A phenylalanine in a loop of the Legionella hydrogenase expression/formation protein lay at the centre of the site covered by a 90-residue minibinder. Around it, the target presented a proline and another phenylalanine from a second loop, a tryptophan from a helix, and a rim of charged side chains. All structures and binding outcomes below were computed, with no measured affinities behind them.

Target sequence: MNDIRVLGIGSPFGDDQVGWHVVNLLKQQIGPDSGQLLITACDRPGTRILELMRSADKVFLIDAVMTGAPAGTLHYLKNEEIISFTNGLSTHGIGIIDAIEIGKALNELPKQIILYGIEIENVSKDFKLSKTLRRSIEETVDGLVKEIHDLLKIPK

Starting binder sequence: MSEEDYEEPKEFKLRDYVFAYLGSMEDIFTGEIKVAAAVVYENPDIPGEFERAIQVIKKTKKEAIKKFLEEVKAQDPEVYELAKAELEKQ

The predicted pose of the binder on its target:
């Protein structure tokens, strides 16, 4: 396990910032990138997400979702669970799921993909991230720190 | 940090479907007001939806614009020239 990537997906607007805030806070806690670990913020990439995941051993995707659950609800989904999650989703966040389906059909996915989906509400064209997401961002970062530390402590 | 330091985002059209933004962003963990600069590539088929964005957040406007222009230049030199022309007026 030598190529781990954390991809915070989002935009500057409203709660769609949430994936970027997770990766920014994660970088502050873990420190600089290494040969084993890349932590980066991404745009909403469509199928370009497949390029960002190419050849990785494990990818963590951090993205905003709108499923009808209360804002701040955390979803933790592995591999096949990500595809199954699509039922009932709004159009927000569907793009990465379509890309993952395409990557699966093309046999181009990394061995392990985890989606940290954070439920949002504010989709305005302002730069205001809802303060109600503070705890969800912190909990997501805490989970990522634990998983990354476990992965990096297992030499192979 | 107080609401009087907050500036709403300014939008600058760089070309069809490409927009720059400059404005204040609150750090919800500390309450500090920072400055964000961004460029957004809007989906031509779905108004309001974007395909890509580049964003930089710094403590000051000067730092945000400087780092933002460096990031855009590295990724999209044509858009860099358009963004530089607009943001150097700020």
């Amino acid at each position: 396990m030598n190529d781990i990537r954390v991809l915070g997906i989002g935009s500057p607007f409203g709660d769609d910032q949430v994936g970027w805030h997770v990766v920014n806070l994660l970088k502050q806690q873990i420190g600089p990138d290494s040969g084993q670990l890349l932590i980066t913020a991404c745009d909403r990439p469509g199928t370009r997400i497949l390029e960002l995941m190419r050849s990785a051993d494990k990818v963590f995707l951090i993205d905003a979702v709108m499923t009808g659950a209360p804002a701040g609800t955390l979803h933790y989904l592995k591999n096949e669970e990500i595809i199954s999650f699509t039922n009932g989703l709004s159009t927000h966040g569907i793009g990465i799921i379509d890309a993952i389906e395409i990557g699966k059909a093309l046999n181009e996915l990394p061995k392990q993909i985890i989606l940290y989906g954070i439920e949002i509400e504010n989709v305005s064209k302002d730069f205001k991230l809802s303060k109600t997401l503070r705890r969800s961002i912190e909990e997501t970062v805490d989970g990522l720190v634990k998983e990354i530390h476990d992965l990096l402590k297992i030499p192979k | 940090m107080s609401e009087e330091d907050y500036e709403e985002p300014k939008e600058f059209k760089l070309r069809d479907y490409v927009f720059a933004y400059l404005g204040s962003m609150e750090d919800i963990f500390t309450g500090e007001i920072k400055v964000a600069a961004a460029v957004v590539y809007e989906n031509p088929d779905i108004p309001g939806e974007f395909e890509r964005a580049i964003q930089v957040i710094k403590k000051t406007k000067k730092e945000a614009i400087k780092k933002f222009l460096e990031e855009v230049k590295a990724q999209d030199p044509e858009v860099y020239e358009l963004a530089k022309a607009e943001l150097e007026k700020q």

## Mutant 1: Y21P

Tyr21, in the binder's second strand, rested against target Phe13 and Phe127. With proline in its place, the binder was predicted to bind far worse than the starting design, and no reliable complex emerged. Proline removes both the aromatic ring and a backbone NH, so it probably disturbed the strand as well as the packing.

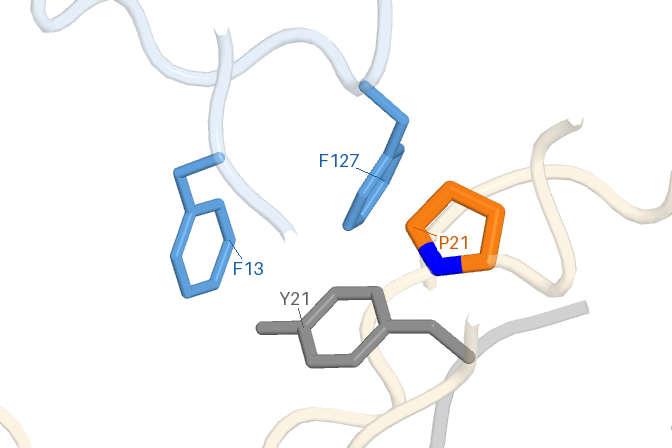
Y21P beside target Phe13 and Phe127, with the old side chain in gray, the new one in orange and target residues in blue. Here and below, any dashes link polar atoms that lie close in one sampled model; the discussion ignores those that don't recur across predictions.

## Mutant 2: F29Y

F29Y added a hydroxyl to a binder loop residue that lay against target Leu25, Arg134, Ile137 and Glu138. The predicted effect was negative, and the binder's placement became uncertain. This partly nonpolar patch may have offered the hydroxyl neither room nor a hydrogen-bond partner.

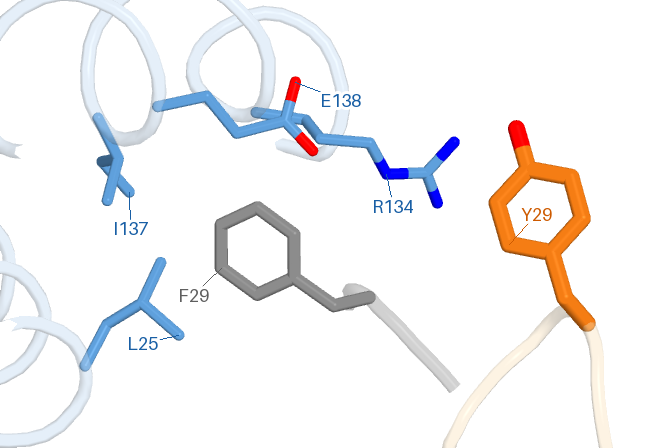
F29Y overlaid on the earlier pose, with target Leu25, Arg134, Ile137 and Glu138.

## Mutant 3: F29A

F29A removed the ring from that same helical patch of the target. This mutant was predicted to bind worse than the starting design and had no dependable pose. A methyl group was probably too short to reach target Leu25 and Ile137, and Phe29 was retained.

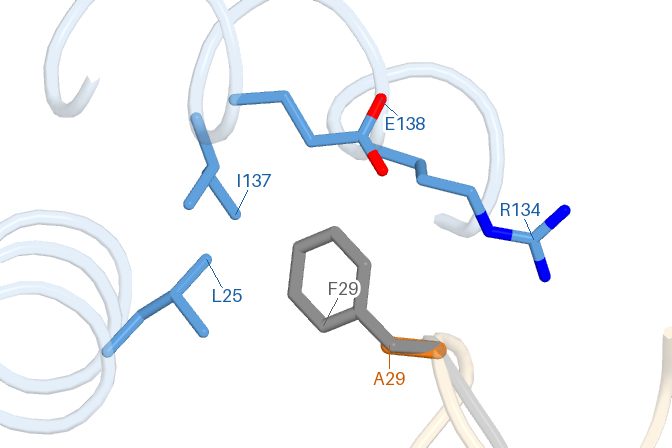
F29A overlaid on the earlier pose, with target Leu25, Arg134, Ile137 and Glu138.

## Mutant 4: Y6V

Binder Tyr6, in the N-terminal loop, leaned on target Lys128. Changing it to valine had a large positive predicted effect, making this the best design so far. Val6 only grazed Lys128 and binder Glu8 lost its salt bridge to that lysine, while binder Ala38 gained contact with target Phe13. These changes did not readily explain so large a gain.

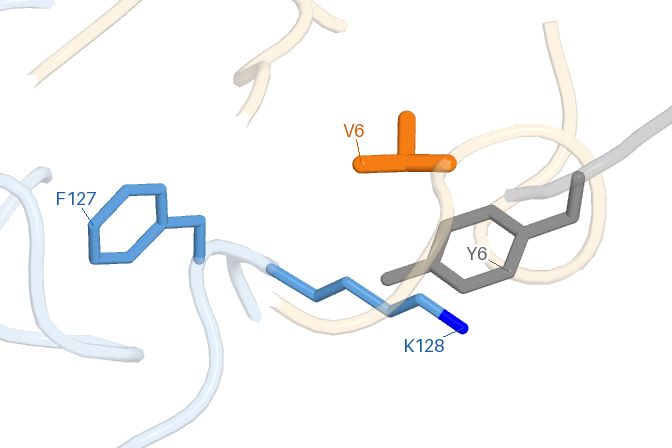
Y6V beside target Phe127 and Lys128.

## Mutant 5: A53E

In the Y6V design, Ala53 of the fourth strand had no consistent contact with the target. Glutamate there left predicted binding about the same and was not kept. Glu53 formed a salt bridge with target Arg44, whose benefit may have been offset by the cost of stripping water from the charges.

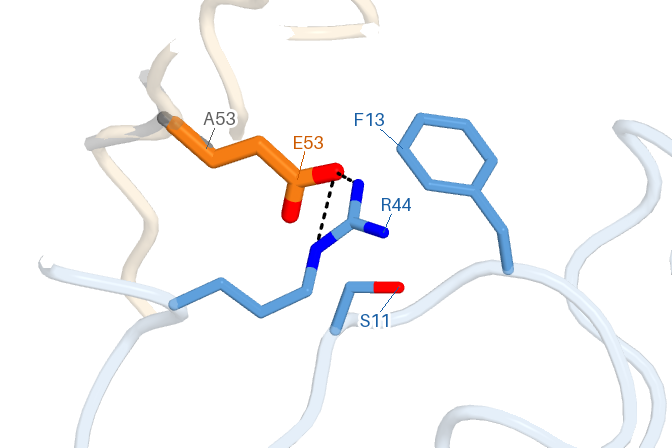
A53E with target Ser11, Phe13 and Arg44, the old binder overlaid on the new pose.

## Mutant 6: I28F

I28F enlarged a binder loop residue that nestled against target His21, Leu129 and Arg134 and made a backbone hydrogen bond to Arg134. The mutant was predicted to bind far worse than the best design so far. It could not be placed reliably, perhaps because the rigid ring was too bulky for the space.

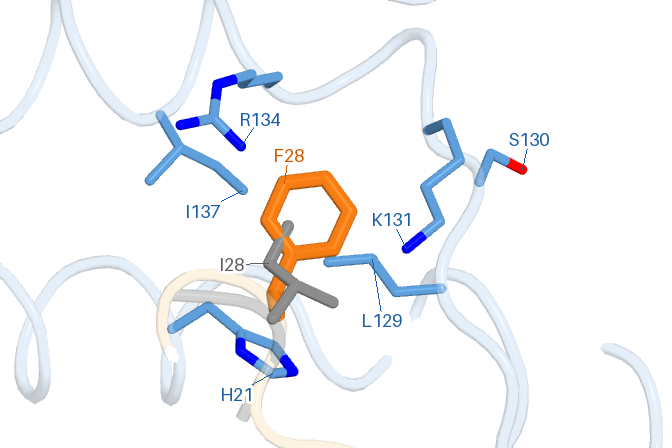
I28F among target His21, Leu129, Lys131 and Arg134.

## Mutant 7: I28V

I28V shortened the same isoleucine by one carbon where it met target His21, Leu129 and Arg134. Predicted binding was essentially unchanged, and isoleucine stayed. In a shifted pose, Val28 touched target Leu129, Lys131 and Arg134 without the backbone hydrogen bond, and binder Glu26 paired with Lys131. A compact, branched hydrophobic side chain appeared sufficient here.

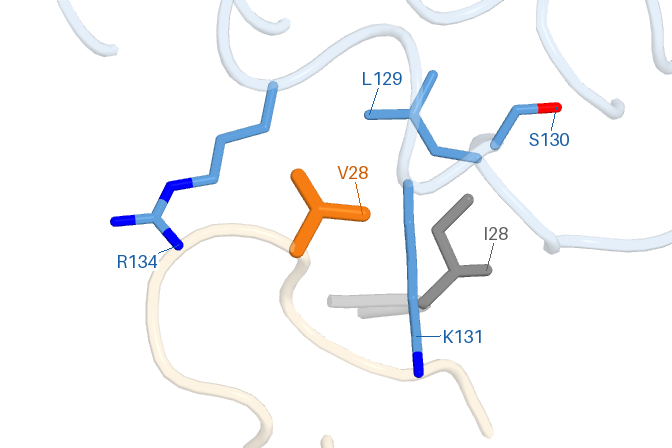
I28V with target Leu129, Ser130, Lys131 and Arg134, the old binder overlaid on the new pose.

## Mutant 8: I28R

I28R put a long, positively charged side chain where isoleucine had met target His21, Leu129 and Arg134. The predicted effect was strongly negative, with no credible pose. Like phenylalanine, arginine may have been too large, and the nearby target Lys131 and Arg134 could also have repelled it.

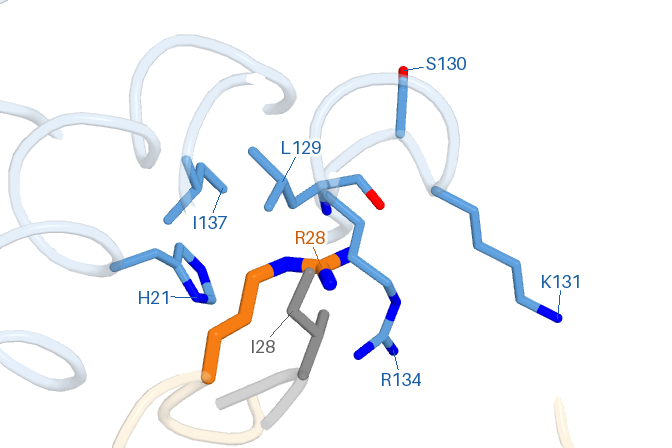
I28R overlaid on the earlier pose, among target His21, Leu129, Lys131 and Arg134.

## Mutant 9: E71Q

Glu71, in the binder's first helix, formed a salt bridge with target Arg44. Neutralizing it to glutamine made no appreciable difference to predicted binding, and the mutation was left out. Gln71 merely brushed target Asp43, suggesting that the lost bridge had contributed little.

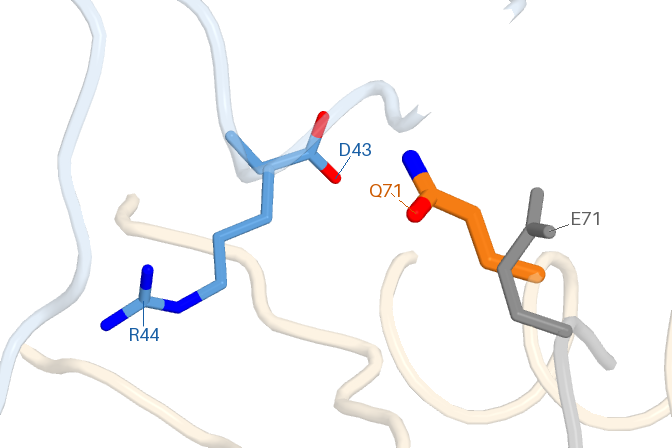
E71Q beside target Asp43 and Arg44.

## Mutant 10: I57F

Binder Ile57, in the fourth strand, sat against target Trp20. The phenylalanine mutant was predicted to bind worse than the Y6V design. Its ring met target His21 instead, and the pose shifted, separating binder Met25 from target Gln17 and binder Ala36 from target Pro12. Contacts gained elsewhere apparently did not make up for the lost packing.

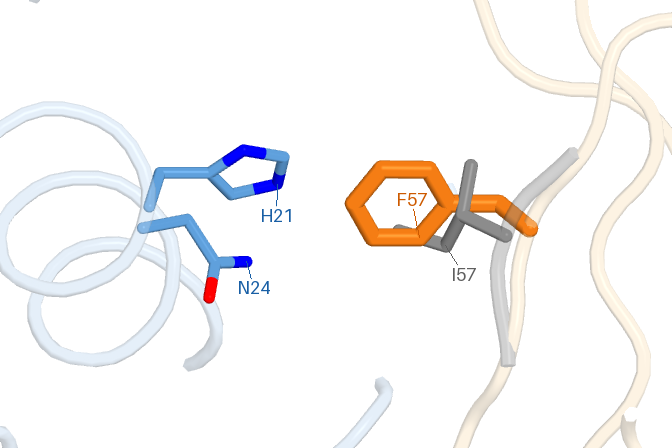
I57F with target His21 and Asn24, the old binder overlaid on the new pose.

## Mutant 11: E49D

E49D shortened an acidic binder loop residue that had no lasting target contact. The mutant was predicted to bind better and became the best design so far, carrying both Y6V and E49D.

Asp49 lay just within reach of target Arg44. The pose shifted, bringing binder Glu26 and Ile28 to target Lys131 and binder Ala38 from target Phe13 to Pro12. The same changes had accompanied I57F, so they could not alone explain the gain. The shorter side chain may have held its charge more favorably near Arg44.

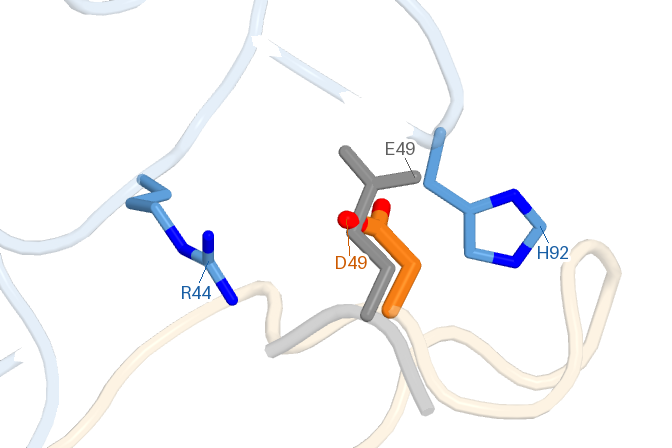
E49D with target Arg44 and His92, the old binder overlaid on the new pose.

## Mutant 12: N43D

Binder Asn43, a loop residue without a regular partner on the target, was changed to aspartate. Relative to the Y6V/E49D design, the predicted effect was strongly negative, and the complex became uncertain. Interface contacts offered no explanation, although another negative charge might have unsettled this already acidic binder loop.

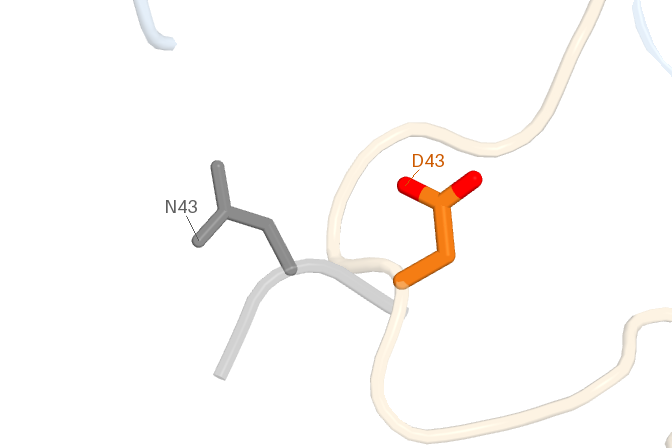
Binder mutation N43D overlaid on the earlier pose, with no target residue near enough to draw.

## Mutant 13: F50I

Binder Phe50 reached from a loop to target Ser11 and Phe13. With isoleucine there, the binder was predicted to bind far worse, and no trustworthy pose was found. Hydrophobicity alone seemed insufficient, possibly because a branched side chain could not reproduce the fit of a flat ring against Phe13.

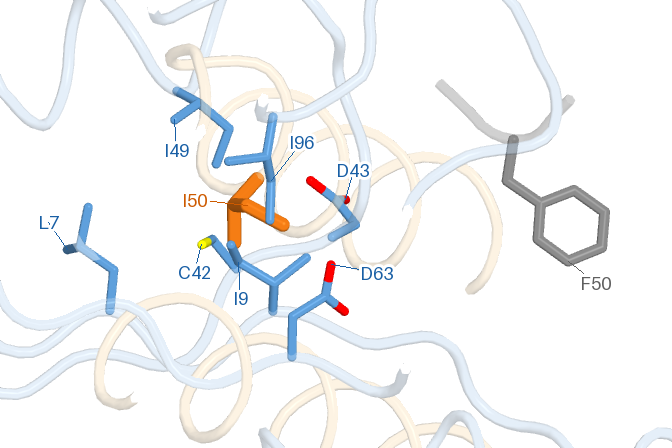
F50I overlaid on the earlier pose, with target residues including Ile9, Cys42 and Asp43.

## Mutant 14: Q55F

Gln55, in the binder's fourth strand, contacted target Pro12 and Trp20 and hydrogen-bonded to target Gln17 and the Pro12 backbone. Substituting phenylalanine had a large negative predicted effect. The ring touched target Ser11, Pro12, Trp20 and Asp43, but the hydrogen bonds were gone, and the shifted binder lost its salt bridges to target Lys125 and Lys131. The amide had probably set the binder's position in a way that nonpolar contact could not.

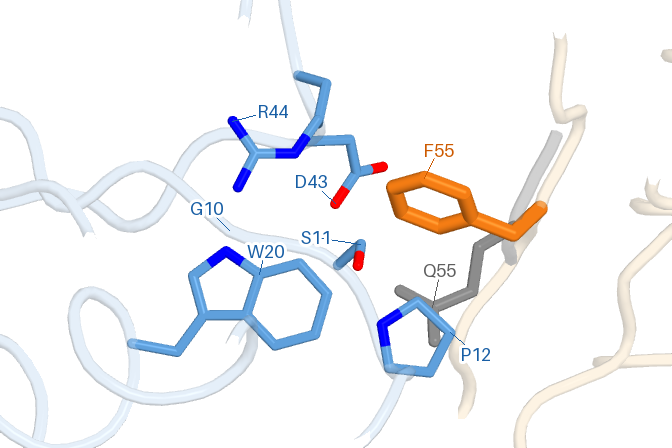
Q55F with target Ser11, Pro12, Trp20 and Asp43, the old binder overlaid on the new pose.

## Mutant 15: A53E

A53E recurred in the Y6V/E49D design, where Ala53 now touched target Pro12 and made a backbone hydrogen bond to target Asp43. This time the mutant was predicted to bind worse. Glu53 again paired with target Arg44, but the alanine's contacts disappeared and binder Glu26 parted from target Lys131 as the pose moved. A previously neutral mutation probably became costly because there was now a close fit to disrupt.

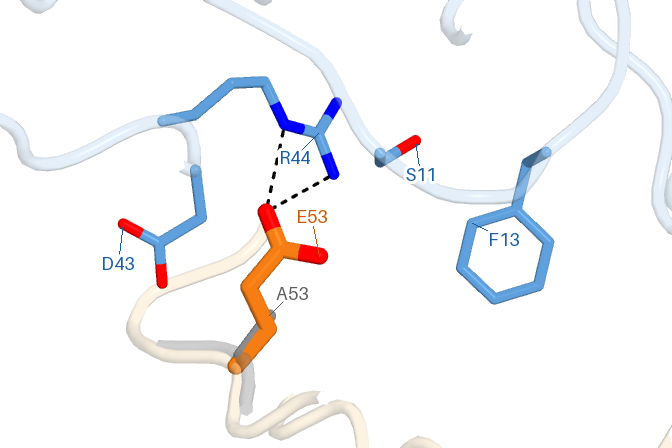
A53E with target Ser11, Phe13, Asp43 and Arg44, the old binder overlaid on the new pose.

## Mutant 16: D49S

D49S removed the charge from the binder aspartate that skimmed target Arg44. The resulting binder was predicted to bind far worse than the best design so far. In an altered pose, Ser49 lightly touched target Thr91, and binder Ala38 lost contact with target Pro12 and Phe127. Together with E49D, this suggested that both negative charge and short reach mattered here.

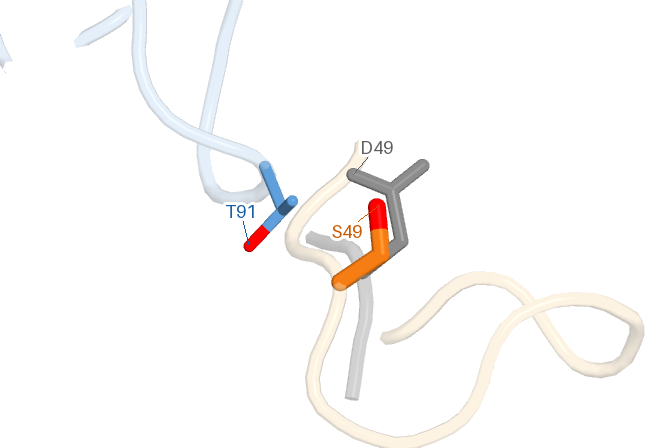
D49S with target Thr91, the old binder overlaid on the new pose.

## Mutant 17: D5E

Binder Asp5, in the N-terminal loop, made no persistent target contact. Lengthening it to glutamate had a sharply negative predicted effect. Glu5 found no stable partner either, yet the pose moved, drawing binder Ala38 off target Phe127 and binder Val40 and Ala53 off target Pro12. The local contacts left this response unexplained.

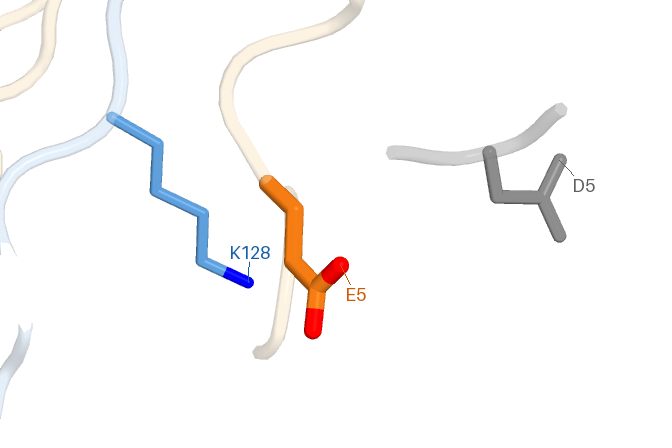
D5E with target Lys128, the old binder overlaid on the new pose.

## Mutant 18: G23M

Gly23, in the binder's second strand, made only glancing contact with target Phe127. The methionine mutant was predicted to bind far worse and had no well-defined pose. The absence of a side chain had probably left room for Phe127 to lie against the binder's sheet.

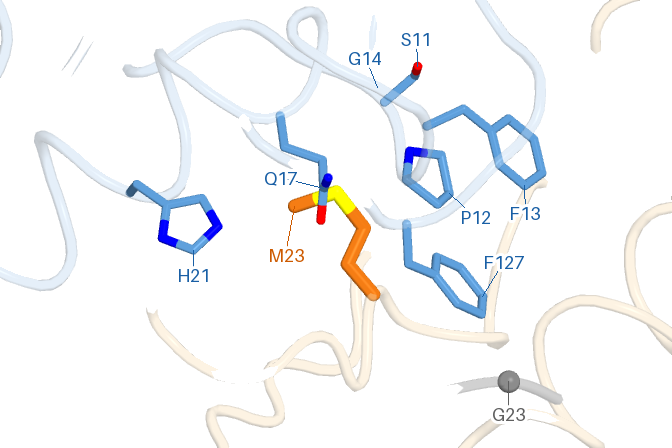
G23M overlaid on the earlier pose, among target Pro12, Phe13, Gln17 and Phe127.

## Final design

The best design overall carried Y6V and E49D. It was predicted to bind far better than the starting design, and its interface was modelled with confidence.

Final binder sequence: MSEEDVEEPKEFKLRDYVFAYLGSMEDIFTGEIKVAAAVVYENPDIPGDFERAIQVIKKTKKEAIKKFLEEVKAQDPEVYELAKAELEKQ

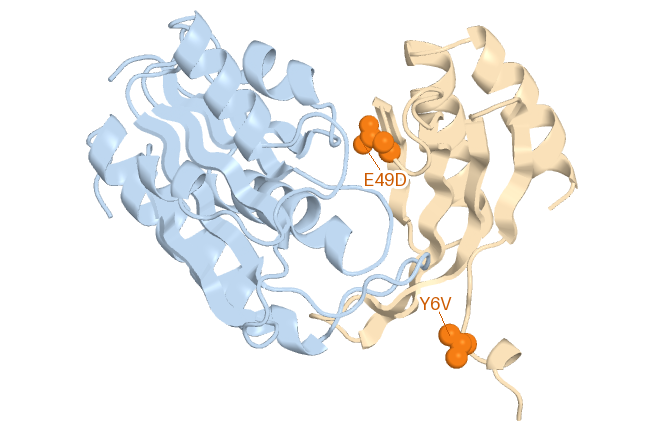
The final complex, with the target in pale blue, the binder in pale orange and the Y6V and E49D side chains as orange spheres.

## What the predictions favored

The predictions favored aromatic binder residues around the target's loop phenylalanines: Tyr21 against Phe13 and Phe127, and Phe50 against Phe13. Binder Gly23 appeared to leave room for Phe127, with the untested Ala36 and Ala38 alongside. Near target Leu129, Arg134 and Ile137, the preference was for isoleucine or valine at binder position 28 and phenylalanine at 29. By target Pro12 and Gln17, it was for the binder's hydrogen-bonding Gln55 and small Ala53. At the binder's edges, valine was preferred at position 6 and aspartate at 49.

The changes to avoid in the binder were proline at 21, added bulk at 23, 28 or 57, a hydroxyl on the ring at 29, and loss of the rings at 29 or 50 or of the amide at 55. An extra salt bridge to target Arg44 from position 53 brought no predicted benefit. Binder Asp5 and Asn43 were best retained, since even conservative mutations at these noncontacting positions greatly weakened predicted binding.